Mutating a minibinder against a group II intron maturase domain

The target was a group II intron maturase-specific domain-containing protein from Pseudomonadota, and the sequence used may be just one domain of it. Its binding site spanned two helical stretches and the loop between them, with a hydrophobic patch bordered largely by lysines, arginines and polar residues.

Target sequence: MRLKLKNVNEWARLVRNKYSLSYIWELFCAKLEGHIRYFGVSFNIERVKVFVNKAVLTLFKWLNRRSQRKSFNWEQFSLFIGKNPLPKIKVHHPLF

Starting binder, 83 residues: SEEEELDQIYKNAIERTADAALDKLSDAEDELEDAEESGGDITGPQRRYDEAARDTEIAVNRIKSLIREPARRKRAIRAAANQ

The predicted pose of the binder on its target:
């Protein structure tokens, strides 16, 4: 599953210095949900999980590289994840 | 503060681990894709891909644990500083 990670990487690099951590996390979860829904119909669920894991590491990398802000705060991140948990990976055609 | 410096040093170490996992996975994905396109033996490339995917998952789970468990995180940061 190599599709779309380039978009996530470039997005994360661009937005890390433009938006608050809370807003970046919200957009990231929305971006992931869209990717999971699109690929979860056609792709092996295990490969979708690998994509999500790659995306999470990519975002963490760029959030630690904020040049004009402190990087992230762990406690704030915990609050944001509580409000916007990572999307669940599921089959979109549950005929059974 | 010293605590803030140690925290940032630890985040940088985690980032290096994440970078290594991402690089390894990218290489393994390239290798597996090339083998699949050429019709060659995928046994080795598949094994390397599975290992890289596992390393990536471990890195993510470490980050999740650090976010969810502040007491464990603080102990890990202090332990790393003592080494």
């Amino acid at each position: 599953m190599r599709l779309k990670l380039k978009n996530v990487n470039e997005w994360a690099r661009l937005v890390r210095n433009k938006y608050s951590l809370s807003y970046i996390w919200e957009l990231f979860c929305a971006k992931l949900e869209g990717h999971i829904r699109y690929f979860g119909v056609s792709f092996n669920i295990e490969r979708v999980k690998v994509f999500v894991n790659k995306a999470v590491l990519t975002l963490f990398k760029w959030l630690n590289r904020r040049s004009q802000r402190k990087s992230f705060n762990w406690e704030q991140f915990s609050l944001f994840i509580g409000k916007n948990p990572l999307p669940k990976i599921k089959v979109h055609h549950p005929l059974f | 503060s010293e605590e803030e410096e140690l925290d940032q040093i630890y985040k940088n170490a985690i980032e290096r681990t994440a970078d290594a996992a991402l690089d390894k996975l990218s290489d393994a994905e390239d290798e597996l894709e090339d083998a699949e396109e050429s019709g060659g033996d995928i046994t080795g490339p598949q094994r390397r891909y599975d290992e890289a995917a596992r390393d990536t998952e471990i890195a993510v789970n470490r980050i999740k644990s650090l976010i969810r468990e502040p007491a464990r995180r603080k102990r890990a940061i202090r332990a790393a500083a003592n080494q």

All structures and effects on binding described here were predicted by computer, and none was measured in a lab.

In the starting model, the binder's first helix made salt bridges with target K54, R65 and K70 and hydrogen bonds around target N64 and S71. Its second helix lay against target L57, F60, W74, F77 and I81, while the third reached W74 and E75. A script chose the mutations, and each candidate was built from and compared with the reference, meaning the best design up to that point. Mutated positions always belong to the binder.

Candidate 1. L to F at position 22, with E to D at position 29, was predicted to weaken binding severely. The complex could not be modelled reliably. In the reference, L22 rested on target K54 and L57, and E29 formed a salt bridge with K54. A ring may have been too bulky, or aspartate too short to reach the lysine.

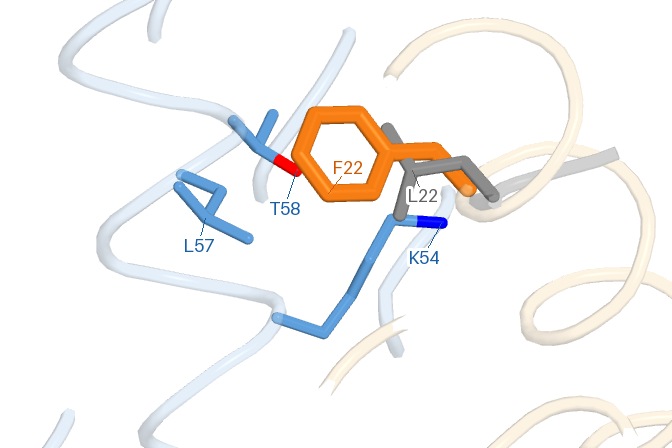
L to F at position 22 beside target K54, L57 and T58, with the old side chain gray, the new one orange and target residues blue. Only one of the repeated predictions is pictured each time, with dashes for its possible hydrogen bonds; some don't hold up in repeat predictions, and the text doesn't count them.

Candidate 2. E to D at position 4 and I to R at position 63 were expected to hurt badly, and no trustworthy binding arrangement emerged. E4 had paired with target K70, and I63 had sat against target F60. Arginine placed a charge at a hydrophobic contact, which seemed the likelier problem, though the shorter acid could have contributed.

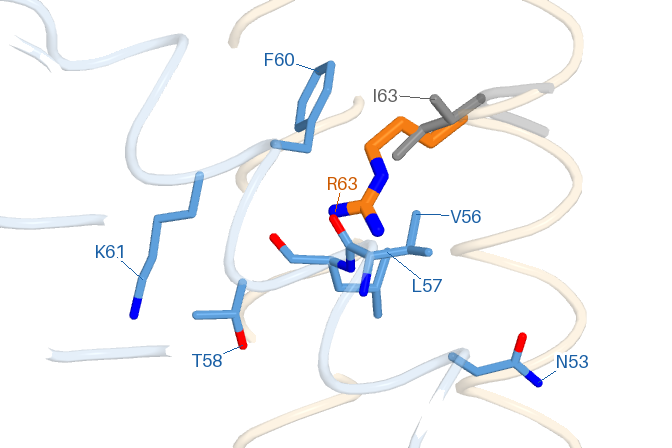
I to R at position 63, overlaid on the reference pose, near target L57, F60 and K61.

Candidate 3. With E to A at position 15 and A to T at position 18, predicted binding was reduced. E15 had touched target K61, hydrogen-bonded to N64 and formed a salt bridge with R65, whereas alanine only grazed N64. T18 met target K61, where A18 had met L57. Alanine was probably too small to replace what glutamate supplied.

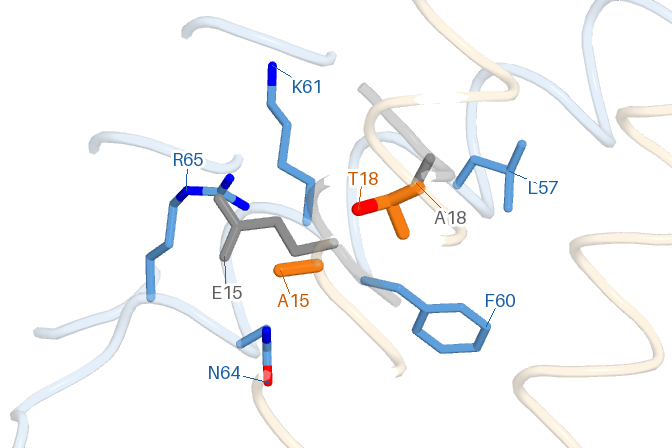
E to A at position 15 and A to T at position 18, with target L57, K61, N64 and R65.

Candidate 4. E to K at position 15 plus K to Q at position 64 was predicted to weaken binding. K15 put a positive charge beside target R65, plausibly turning attraction into repulsion, and binder D19 also lost its salt bridge to that arginine. Position 64 gave up only a marginal contact with target L86.

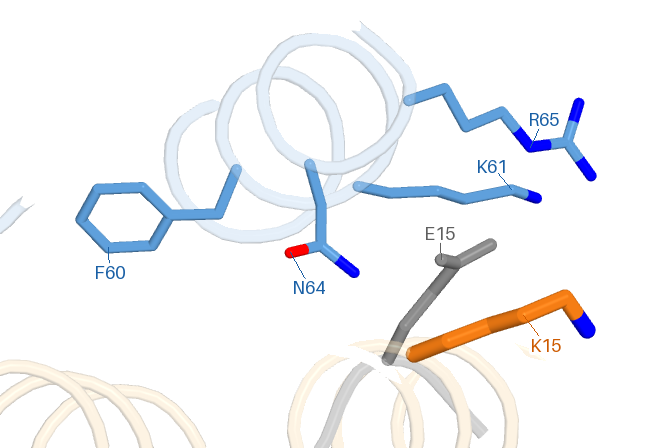
E to K at position 15, with target F60, K61, N64 and R65.

Candidate 5. Predicted binding fell with D to Q at position 30 and I to M at position 63. Neither residue at position 30 engaged the target consistently. Methionine still reached target F60, but the binder shifted, and its D7 and Q8 lost their hydrogen bonds. The flexible chain may have seated the helix differently from branched isoleucine.

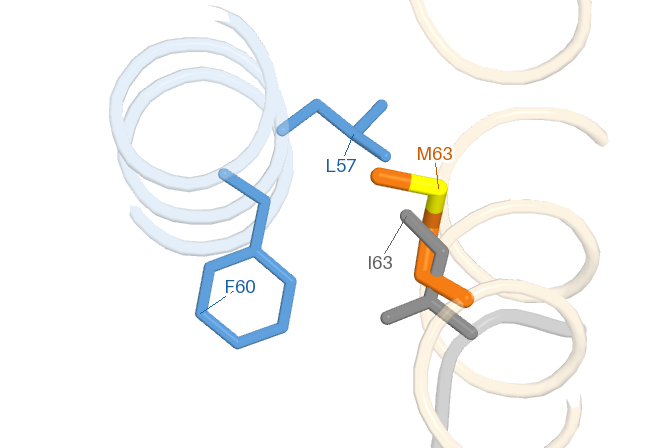
I to M at position 63, with target L57 and F60.

Candidate 6. K to F at position 11 and E to R at position 33 were expected to hurt. K11 had lain along target F72 and W74 while hydrogen-bonding to S71 and the F72 backbone. Phenylalanine, whose side chain cannot donate such bonds, kept only the W74 contact. Position 33 stayed clear of the target, so the lysine's loss was the more evident explanation.

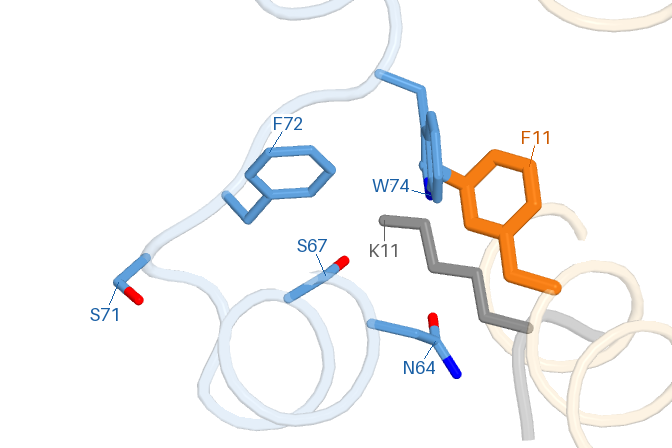
K to F at position 11, with target S71, F72 and W74.

Candidate 7. A to T at position 53, together with K to W at position 64, sharply reduced predicted binding. The original residues had only brushed target V50 and L86, respectively. Either larger side chain might have crowded the interface, but no dependable model of the complex was obtained to show it.

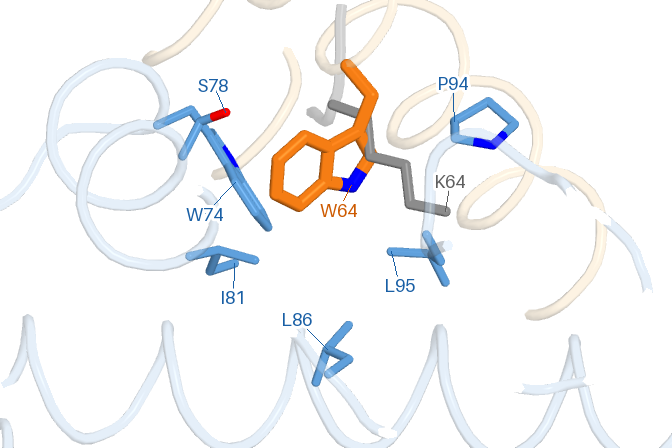
K to W at position 64, with target W74, S78, I81 and L86.

Candidate 8. K to L at position 11 and T to V at position 56 were predicted to weaken binding. Leucine touched target F60 and W74 but gave up lysine's hydrogen bonds to the loop. V56 kept threonine's contacts with target N53 and L57 and added K54. The extra nonpolar contact apparently did not make up for the polar losses.

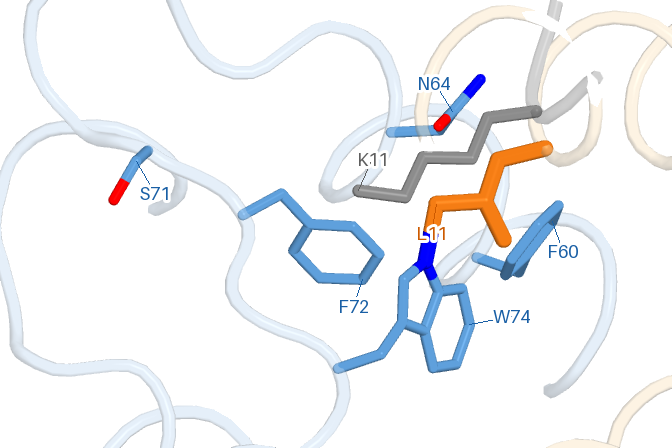
K to L at position 11, with target F60, S71, F72 and W74.

Candidate 9. For K to L at position 11 with E to D at position 15, predicted binding was reduced. L11 contacted target N64, F72 and W74, again without the loop hydrogen bonds. D15 retained the salt bridge to target R65 but lost K61 and N64, suggesting that charge was only part of what glutamate offered.

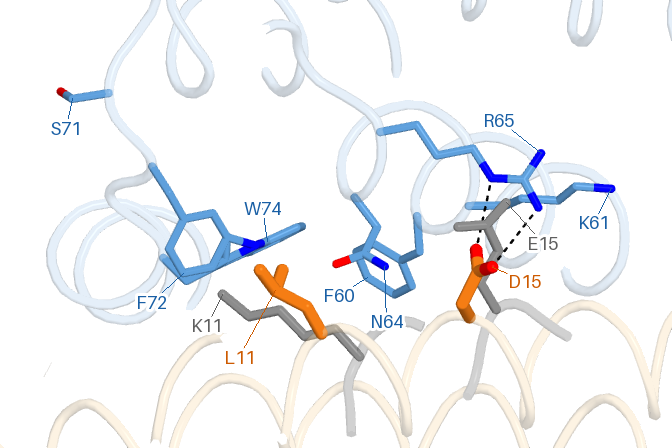
K to L at position 11 and E to D at position 15, with target N64, R65, F72 and W74.

Candidate 10. E to L at position 4 and E to Q at position 15 left predicted binding essentially unchanged, and the reference stayed. L4 lost the salt bridge to target K70. Q15 still touched target K61 and hydrogen-bonded to N64, although neither it nor binder D19 paired with R65. Those salt bridges therefore looked dispensable, perhaps because exposed ion pairs compete with water.

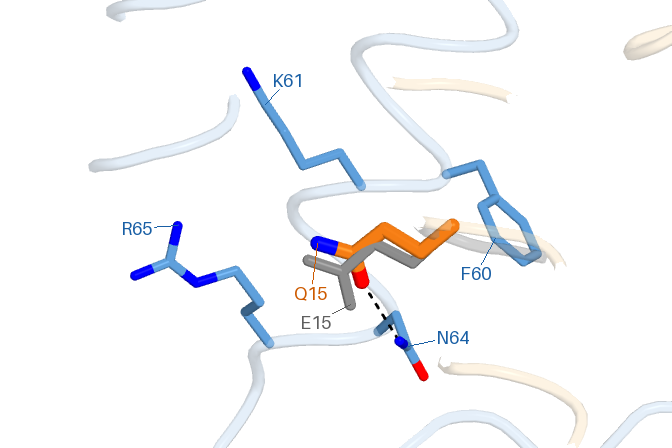
E to Q at position 15, with target F60, K61, N64 and R65.

Candidate 11. E to Q at position 15 with E to V at position 29 was expected to hurt greatly. The binder could not be placed with any certainty. Since Q15 had been tolerated in candidate 10, suspicion fell on position 29, where valine could not reproduce the salt bridge with target K54.

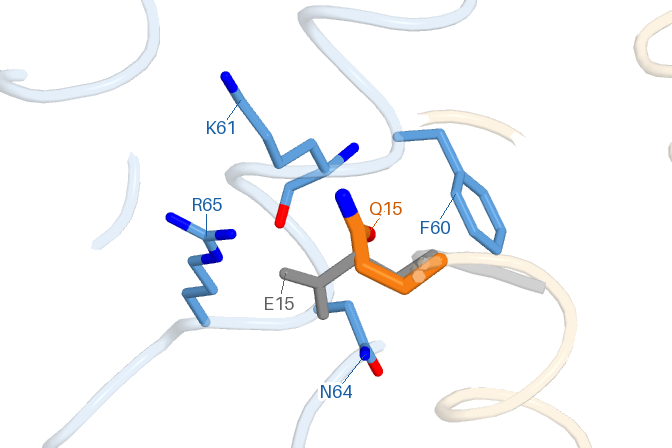
E to Q at position 15, superimposed on the reference pose, with target K61, N64 and R65.

Candidate 12. D to E at position 19 and L to A at position 25 were predicted to strengthen binding. E19 kept the salt bridge with target R65, and A25 still touched K54. Farther along the helix, binder E36 gained a salt bridge with target R47, while T56 lost contact with target N53. Smaller alanine may have let the helix settle closer, but the two effects were not separated. This became the reference, carrying both mutations forward.

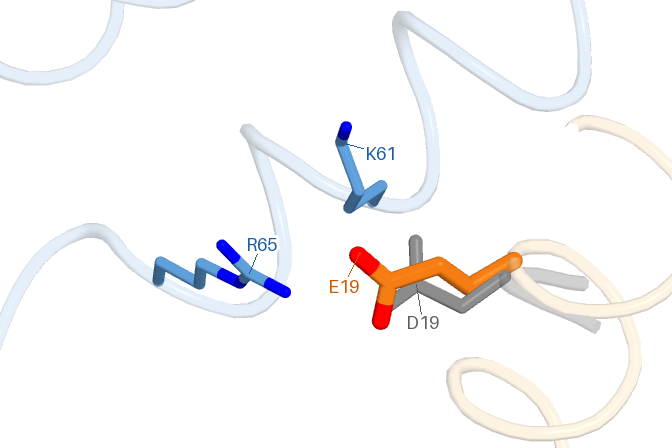
D to E at position 19, with target K61 and R65.

Candidate 13. Predicted binding was reduced by E to D at position 36 and I to Y at position 67. Tyrosine preserved isoleucine's contacts with target W74, F77, S78 and I81, and its backbone hydrogen-bonded to S78. Aspartate lost the salt bridge with target R47, presumably for lack of reach. That was the visible loss, though a poorer fit of the ring remained possible.

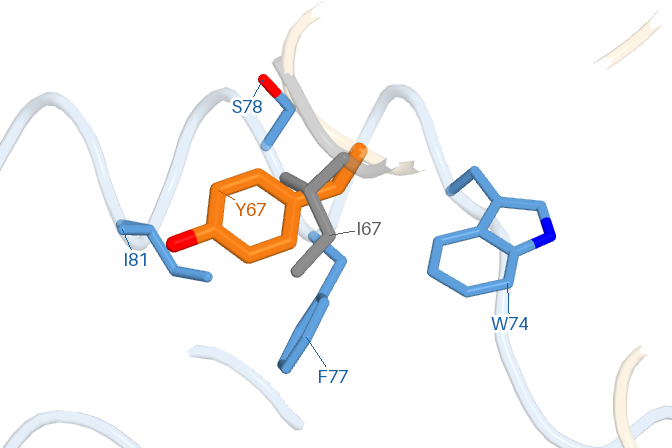
I to Y at position 67, with target W74, F77, S78 and I81.

Candidate 14. Q to H at position 8 and R to Y at position 73 made little difference to predicted binding and were not kept. Q8's hydrogen bonds to target N64 and S71 disappeared, as did R73's contacts with target W74 and E75. Binder K11 left target F72 and, along with I14, gained contact with target N64, which may have compensated.

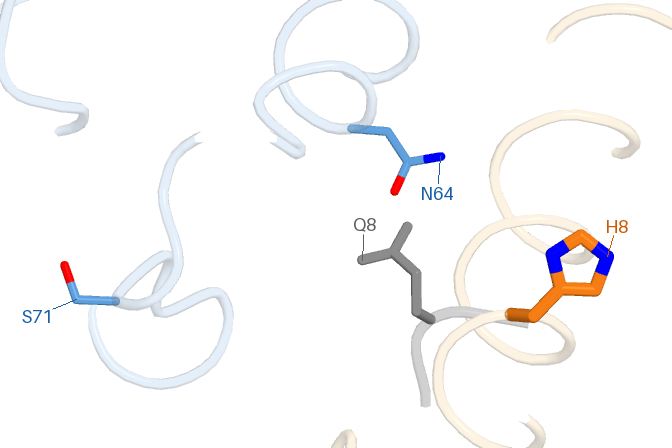
Q to H at position 8, with target N64 and S71.

Candidate 15. A to V at position 53 and I to T at position 63 were predicted to weaken binding drastically, leaving no credible model of the complex. Valine added bulk near target V50, and threonine offered target F60 a smaller, more polar partner. Both positions had appeared in earlier candidates with large predicted losses, so either could have been responsible.

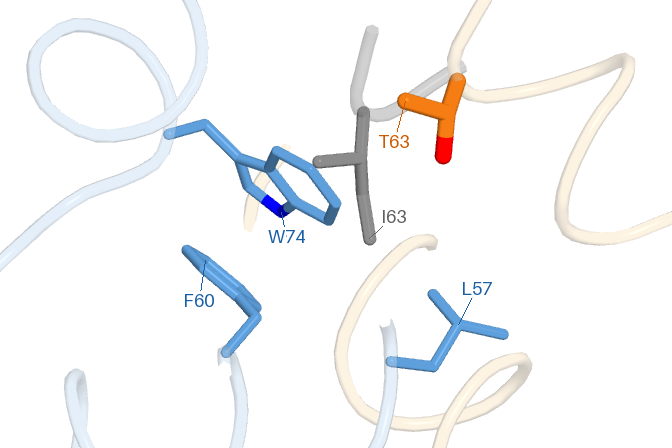
I to T at position 63, with target L57, F60 and W74.

Candidate 16. K to R at position 11 with R to K at position 73 was expected to hurt. R11 stayed against target W74 but hydrogen-bonded to N64 instead of the F72 backbone. K73 lost target W74 and E75, and binder D7 and Q8 lost their hydrogen bonds. Given the tolerance at position 73 in candidate 14, lysine's shape at position 11 seemed to matter beyond its charge.

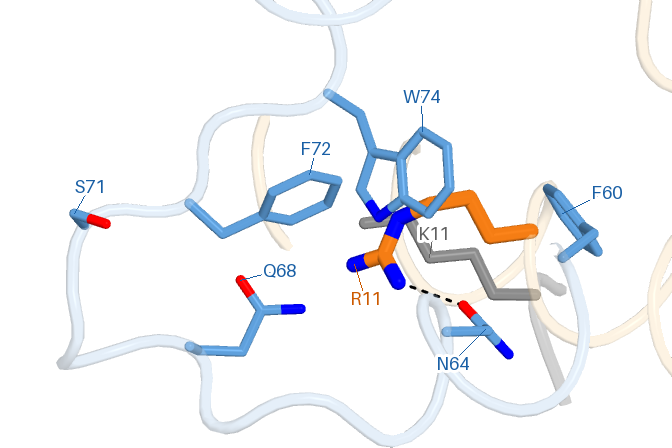
K to R at position 11, with target N64, S71, F72 and W74.

Candidate 17. With D to E at position 7 and E to R at position 15, predicted binding dropped steeply. E7 maintained the hydrogen bond to target W74. R15 touched target N64 but brought its charge close to R65, and binder Q8 and N12 lost their hydrogen bonds to N64. As with lysine here, repulsion was a likely cause.

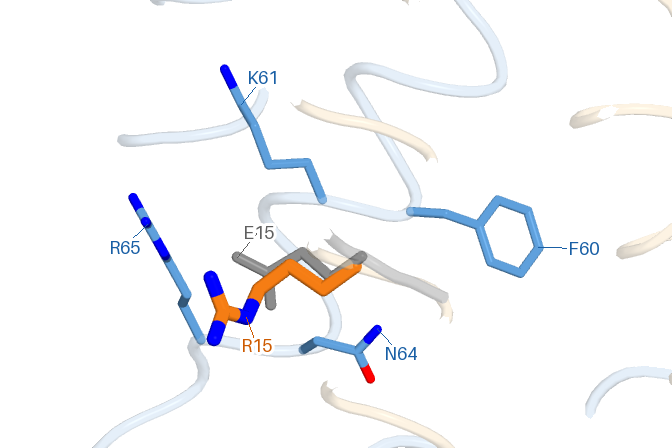
E to R at position 15, with target F60, K61, N64 and R65.

Candidate 18. E to W at position 29 and R to Y at position 73 were expected to hurt severely. No reliable complex was predicted. Y73 had been tolerated in candidate 14, which pointed once more to the loss of E29 and its salt bridge with target K54.

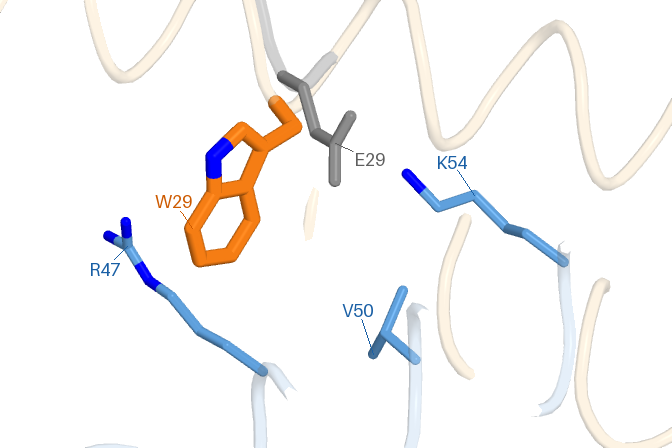
E to W at position 29, overlaid on the reference pose, with target R47, V50 and K54.

Candidate 19. For E to I at position 15 with E to Q at position 19, predicted binding was improved. Both salt bridges to target R65 went. Isoleucine instead nestled against target F60, K61 and N64, while Q19 hydrogen-bonded to K61. Binder I67 gained contact with target F60 as I14 lost it. Covering more of the hydrophobic patch plausibly outweighed the lost ion pairs, though neither mutation was tested alone. Both were kept.

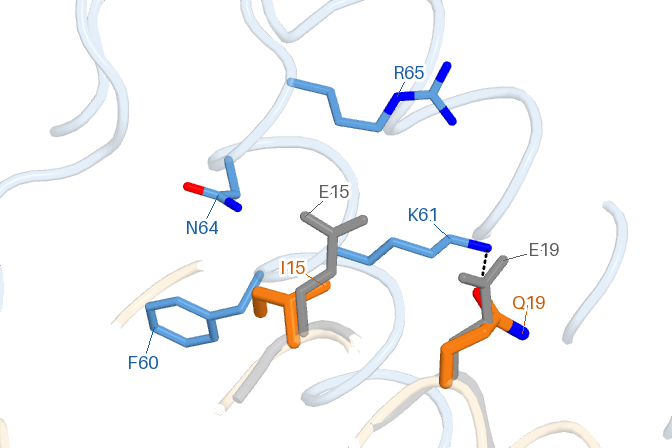
E to I at position 15 and E to Q at position 19, with target F60, K61, N64 and R65.

Candidate 19 was the best design overall, with a confidently modelled interface and stronger predicted binding than the start. Its net changes were E to I at position 15, D to Q at position 19 and L to A at position 25.

Final binder: SEEEELDQIYKNAIIRTAQAALDKASDAEDELEDAEESGGDITGPQRRYDEAARDTEIAVNRIKSLIREPARRKRAIRAAANQ

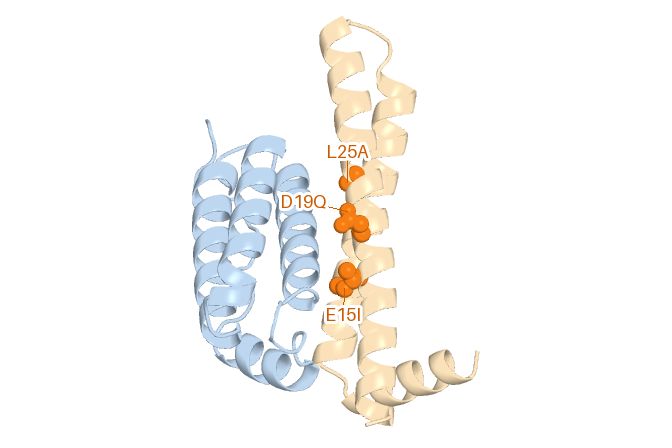
The final complex, with the target pale blue, the binder pale orange and side chains that differ from the start as orange spheres.

Because mutations came in pairs, the preferences at single positions remained inferences. The predictions favored an aliphatic core, with binder L22 and V60 against target L57, I63 against F60, and I67 among W74, F77 and I81. They also favored isoleucine at position 15, paired with a glutamine at 19 that could hydrogen-bond to target K61, and alanine at positions 25 and 53.

Around that core, the predictions favored glutamate at positions 29 and 36, long enough to reach target K54 and R47, and lysine at position 11, lying along target W74 and bonding to the F72 backbone. Salt bridges to target R65, K70 and E75 appeared more negotiable. The changes to avoid were a positive charge at position 15, a polar or charged residue at 63, extra bulk at 53, and replacement of K11 or E29, even with a residue of the same charge.